# Mutations at a nanobody interface with a UDP-glucuronosyltransferase

The target is a UDP-glucuronosyltransferase from Apocrita (wasps, bees and ants), possibly a single domain of the enzyme. Its binding site combines helical surface with neighbouring loops.

Target sequence: MAIETLPREALLAFYASFAKIAPVKVLMKCSNTTKLPPGLPSNVMTLPWIQQIAVLRHKNTRVFITHGGLMGTQEAFYYGIPMIGIPVFADQIKNVRILVNKNMACMLNPDNINEETVDAALNALLKDPKYR

Starting nanobody (VHH): QVQLQESGGGLVQPGGSLRLSCAASGSISSFNSVGWYRQPPGKQREWVATIFRSGTKVYADSVKGRFAISRDNAKNTVYLQMNDLKPEDTAVYYCNAYRNGVDSWGQGTQVTVSS

Computed backbone of the complex, before any changes:
Amino acid sequence: MAIETLPREALLAFYASFAKIAPVKVLMKCSNTTKLPPGLPSNVMTLPWIQQIAVLRHKNTRVFITHGGLMGTQEAFYYGIPMIGIPVFADQIKNVRILVNKNMACMLNPDNINEETVDAALNALLKDPKYR
Amino acid sequence: QVQLQESGGGLVQPGGSLRLSCAASGSISSFNSVGWYRQPPGKQREWVATIFRSGTKVYADSVKGRFAISRDNAKNTVYLQMNDLKPEDTAVYYCNAYRNGVDSWGQGTQVTVSS
């Protein structure tokens, strides 16, 4: 997920929520860190490129945050990784809704990303056993 | 747009403490983030600490454990408690508040740490 393309308010909401889940680590794809707002929490690592399948297969991976593209969601589903879906386009909305109905995702509306909505999604996926 | 005014800077010896204040002309509780930055002599301005709207706090690695940010919403004031000050902490310290695509900056307060 190319998080540096989100509005600054949404990025700041993710920063705050990521800081709260420490010591859980966050791996974030970002090709240009100079475009990120200041305040990145210390439990967040950025990389310009991520071996997505290798990460999703890893035994310690607990949550995948994605826009809901078909290939990425099928990969995460195959490895049993619950998702936060942030769909922008109609096909992404459909993909994420299917996963929500299977207890494999929470949906975040890109127009309603704030600390409360991000916290709720992260806490649900990290703590509620229904997302196994 | 909110107006911000920093105070509390000064000259201090290494190991000393200072508390900076940033008074806002209006409500600060609705801002996505409020924070402190500093500009060392001859260098670019750098991020120091942030308090998010919920009260969550993050710090640059260089100040973690020595500096503490706090906020008093009733007084529309943000603080930076600086302990165990070192010569490399010498800088002009700026307050910043961000909301709705707009950054508001104070004029800065000088902190000098010198033996």

Residues are numbered sequentially along each chain, not by an antibody scheme. All structures, and all gains or losses in binding, are computed rather than measured. Each candidate is a single mutant of the running best, which is initially the starting nanobody.

## Charged patches on the target helices

The first candidate carries R53->T in CDR2. The arginine forms a salt bridge with target E116 and a backbone hydrogen bond to target E115. With R53->T, the binder is predicted to hold the target about as firmly. Threonine keeps the backbone bond and loses the salt bridge, suggesting that the charge pair is not essential. The running best retains R53.

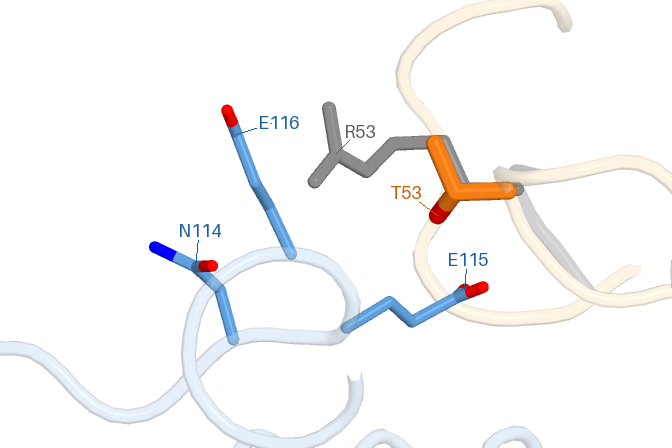
R53->T near target N114, E115 and E116, with the old side chain in gray, the new one in orange and target residues in blue. In every panel, a dashed line is a polar contact in that particular model; the text goes by what most predictions agree on, which may be fewer bonds.

N32->R replaces a CDR1 asparagine that rests against target E9. Judged against the running best, this variant's modelled hold on the target is far looser. No reliable binding arrangement emerges. Although arginine complements glutamate in charge, it may be too long for this position. N32 stays.

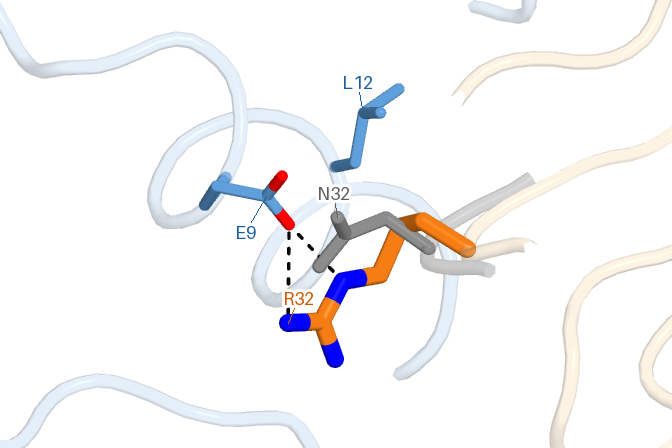
N32->R beside target E9 and L12.

D103->G removes the CDR3 carboxylate that pairs with target R8. The binder's predicted affinity falls steeply, and its placement becomes uncertain. Glycine cannot form the salt bridge and also makes the backbone more flexible, either of which could explain the loss. D103 is kept.

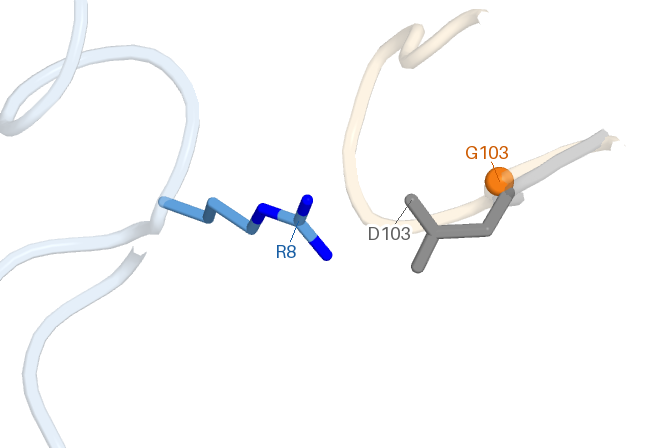
D103->G near target R8, with the variant laid onto the earlier design's pose.

Y98->Q alters a CDR3 tyrosine that lies against target R8, E9 and L12 and hydrogen-bonds to E9. Carrying Y98->Q, the binder forms a much weaker computed interaction than the running best, with no dependable model of the complex. Glutamine can form hydrogen bonds, but it lacks the broad ring that probably covers this stretch of helix. The mutation is dropped.

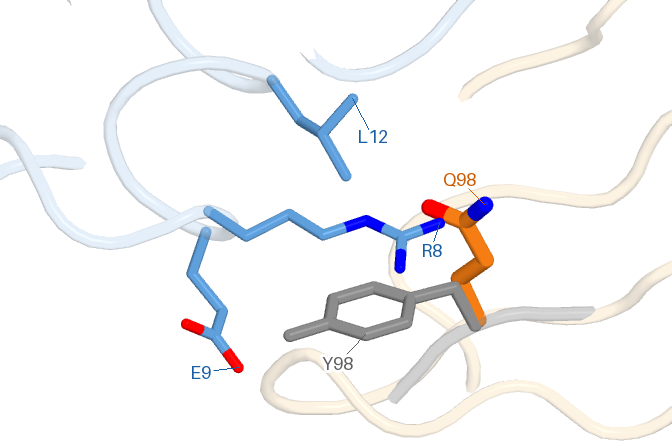
Y98->Q beside target R8, E9 and L12, with the variant overlaid on the earlier design's pose.

## CDR2 and CDR1 at the target's loop and helices

V58->T changes a CDR2 valine that sits against G39 and P41 in a target loop. With V58->T, the binder is predicted to grip the target more firmly. Threonine still touches P41 and now hydrogen-bonds to the backbone of G39, while binder S54 gains a hydrogen bond to target K20. Threonine has nearly the shape of valine, so it plausibly preserves the fit while offering a hydroxyl to the loop backbone. This candidate becomes the running best.

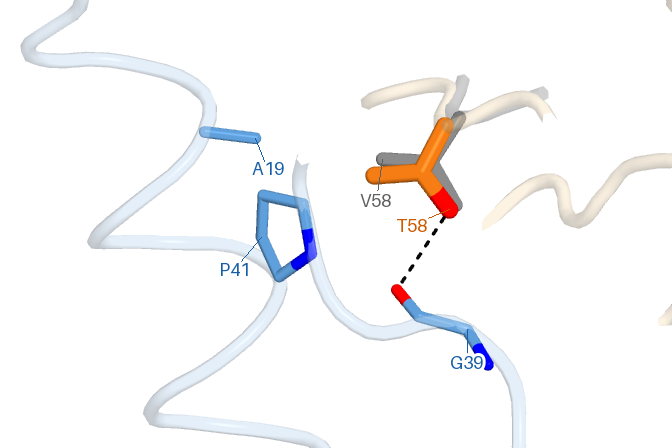
V58->T among target A19, G39 and P41.

S54->T adds a methyl group to a CDR2 serine that hydrogen-bonds to target K20 and E115 and also bonds to E115 through the backbone. Relative to the running best, the variant's predicted hold is firmer. Threonine keeps the bonds to E115 and now also packs against that residue, although the K20 bond is absent from this model. The gain probably comes from extra contact made without giving up the hydroxyl. T54 joins T58 in the running best.

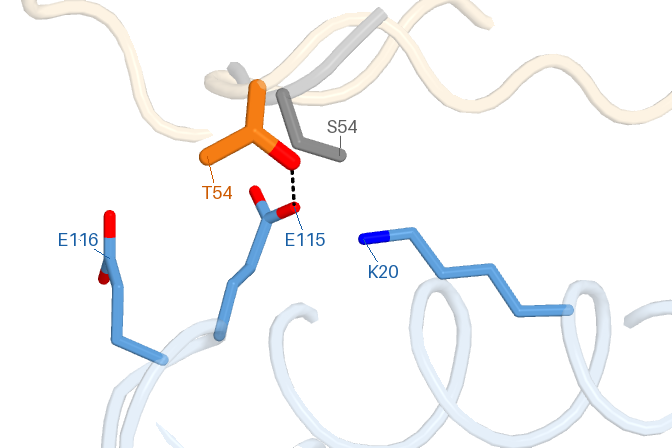
S54->T near target K20, E115 and E116.

N32->Y puts an aromatic ring in place of the CDR1 asparagine touching target E9. Computed affinity drops sharply, and the binder has no well-defined position on the target. Tyrosine and arginine differ chemically but are both much larger than asparagine, so limited room is a reasonable inference. N32 remains.

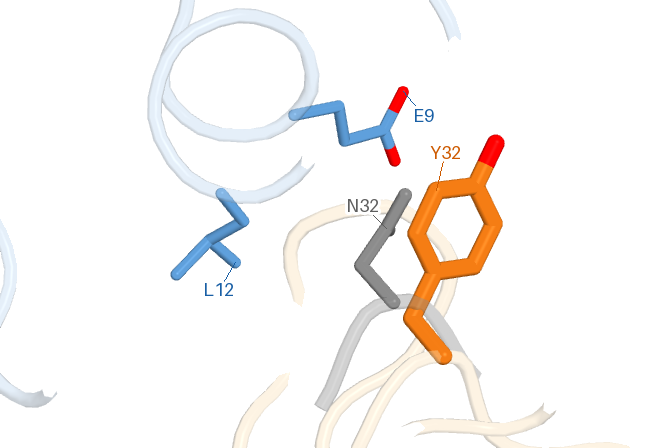
N32->Y beside target E9 and L12.

T54->I replaces the binder threonine that hydrogen-bonds to target E115 and presses against it. The resulting interaction is predicted to be far weaker than that of the running best. Isoleucine preserves the packing and the backbone bond but loses the side-chain hydrogen bond. Taken with serine and threonine, this suggests that added carbon helps beside the glutamate only while a hydroxyl remains. T54 is retained.

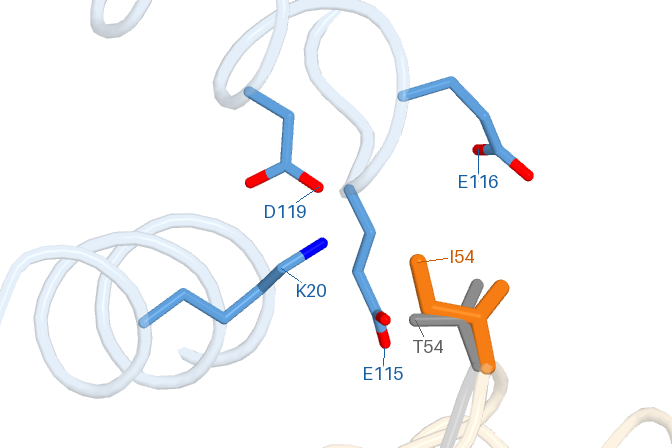
T54->I among target K20, E115, E116 and D119.

## CDR3 at the N-terminal helix

Y98->K exchanges the binder ring covering target R8, E9 and L12 for a flexible, positive side chain. With Y98->K, the binder is expected to hold the target far less firmly, and no trustworthy pose is found. Lysine could pair with E9, but it would also lie near the positive R8 and, like glutamine, offers no flat surface for packing. Y98 stays.

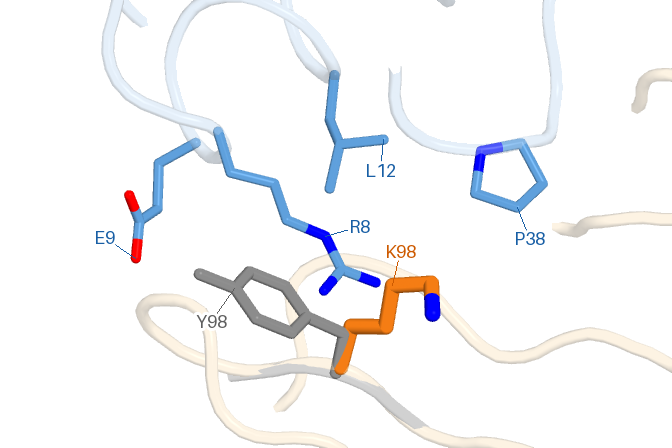
Y98->K near target R8, E9, L12 and P38, with the variant laid onto the earlier design's pose.

Y98->Q now appears in the background containing T54 and T58, again replacing the tyrosine on target R8, E9 and L12. Compared with the running best, its modelled hold is far looser. The binding geometry is again unresolved, so the CDR2 gains apparently cannot compensate for losing the ring. The running best is unchanged.

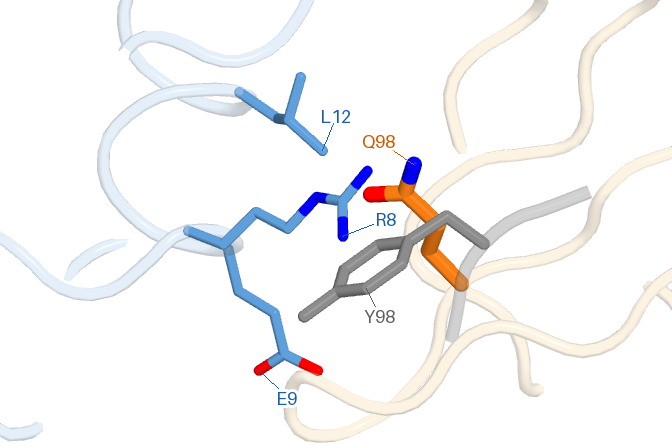
Y98->Q beside target R8, E9 and L12.

## CDR2 between the target helices

T56->R lengthens a CDR2 residue that lies against target A16 and K20. Predicted affinity falls a long way, and the complex cannot be modelled reliably. Arginine may crowd the helix surface at A16, and its charge may be repelled by K20. The mutation is not kept.

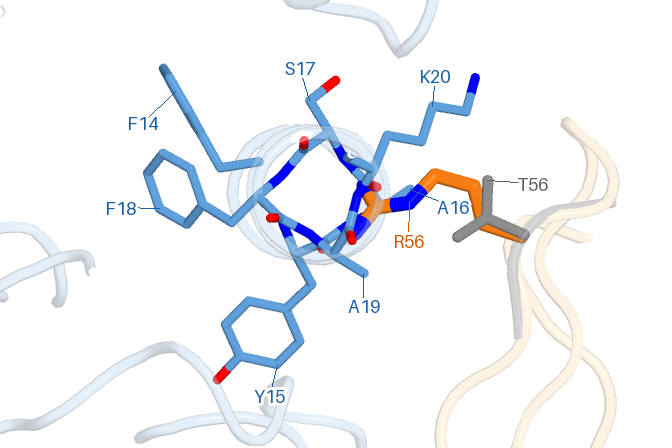
T56->R along target F14 to K20, with the variant overlaid on the earlier design's pose.

R53->A truncates the binder arginine that pairs with target E116 and bonds through the backbone to E115. Carrying R53->A, the binder forms a far weaker predicted interaction, with no convincing placement. Loss of the salt bridge is an insufficient explanation, because threonine was tolerated here in the starting background. A polar or larger side chain may support the loop, but the contacts do not settle this. R53 is retained.

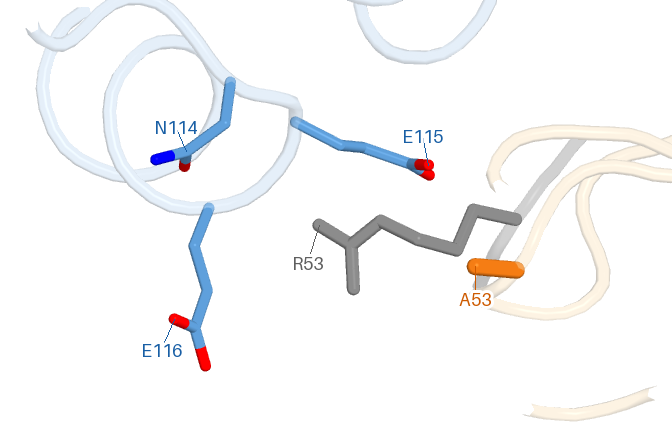
R53->A near target N114, E115 and E116.

T56->P introduces proline where the binder's threonine meets target A16 and K20. With T56->P, the binder holds the target more firmly in the prediction. Proline touches the same residues, so the contacts alone do not explain the gain. Its compact, uncharged ring may fit where arginine does not, and may stiffen CDR2 in its bound shape. P56 is carried into the running best.

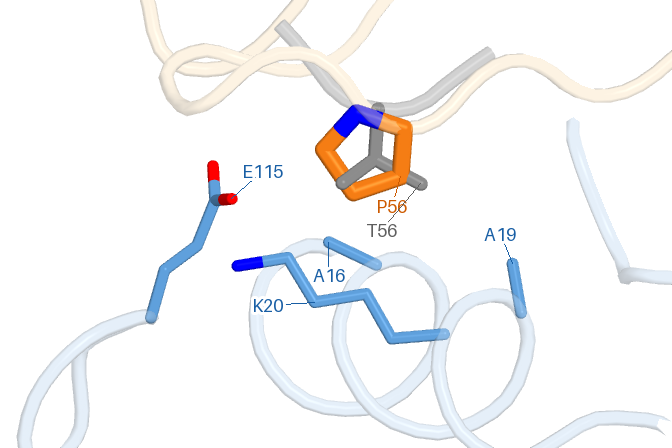
T56->P among target A16, A19, K20 and E115.

## Aromatic contacts around target L12

Y98->D places a short acidic side chain where the binder's tyrosine spans target R8, E9 and L12. Judged against the running best, the variant's computed hold is far looser, and its orientation is uncertain. Aspartate might attract R8, but it would also face the like charge of E9. Neutral, positive and negative replacements all fare poorly, which points to the lost aromatic ring as the shared cause. Y98 is kept.

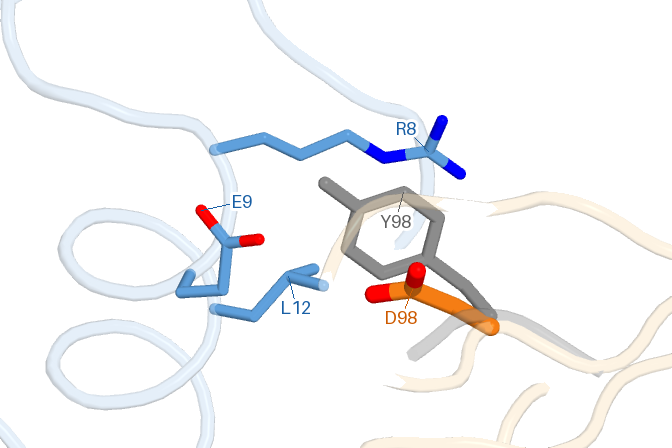
Y98->D beside target R8, E9 and L12, with the variant laid onto the earlier design's pose.

F52->Y adds a hydroxyl to the CDR2 phenylalanine resting on target L12, Y15 and A16. The binder's predicted affinity holds roughly steady. Tyrosine keeps this packing and gains a hydrogen bond to the backbone of target G39, while binder N32 loses contact with target E9. These changes may offset each other, or the ring may simply supply most of the benefit. F52 remains.

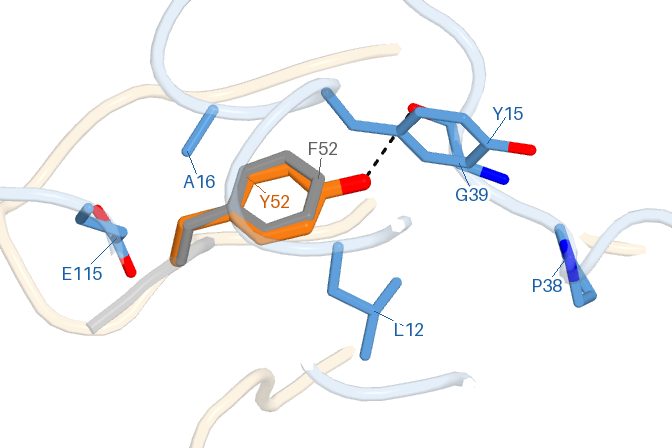
F52->Y among target L12, Y15, A16, P38, G39 and E115.

## The resulting interface

The best design overall carries S54->T/T56->P/V58->T, all in CDR2. It is predicted to bind far better than the starting nanobody, and its interface is modelled with confidence. In this model, binder T54 hydrogen-bonds to target K20 as well as E115.

Final nanobody: QVQLQESGGGLVQPGGSLRLSCAASGSISSFNSVGWYRQPPGKQREWVATIFRTGPKTYADSVKGRFAISRDNAKNTVYLQMNDLKPEDTAVYYCNAYRNGVDSWGQGTQVTVSS

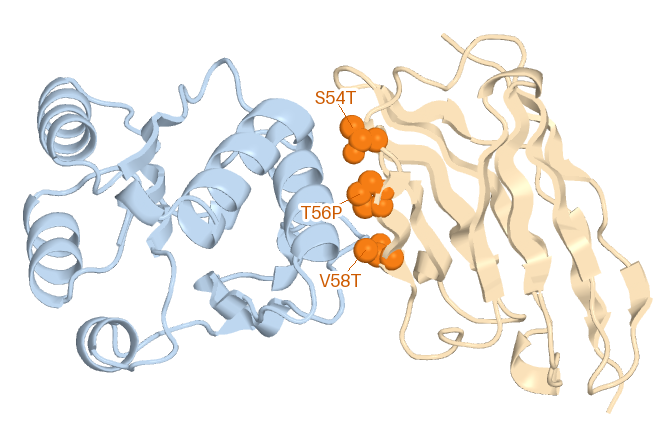
The final complex, with the target in pale blue, the binder in pale orange and the side chains that differ from the start as orange spheres.

On the target's N-terminal helix, the predictions favor binder tyrosine at 98 across R8, E9 and L12, aspartate at 103 opposite R8, and phenylalanine or tyrosine at 52 over L12, Y15 and A16. Elsewhere in CDR2 they favor compact side chains: threonine at 54 against target E115, proline at 56 against A16 and K20, and threonine at 58 for the backbone of G39. Position 53 accepts arginine or threonine. Binder Y37, W47, K64 and G101 also contact the target, but their importance is untested.

The predictions disfavor bulky residues at binder position 32, arginine at 56, alanine at 53 and glycine at 103, as well as loss of the hydroxyl at 54 or the ring at 98. At this site, they reward small refinements of shape and hydrogen bonding over the addition of long, charged side chains.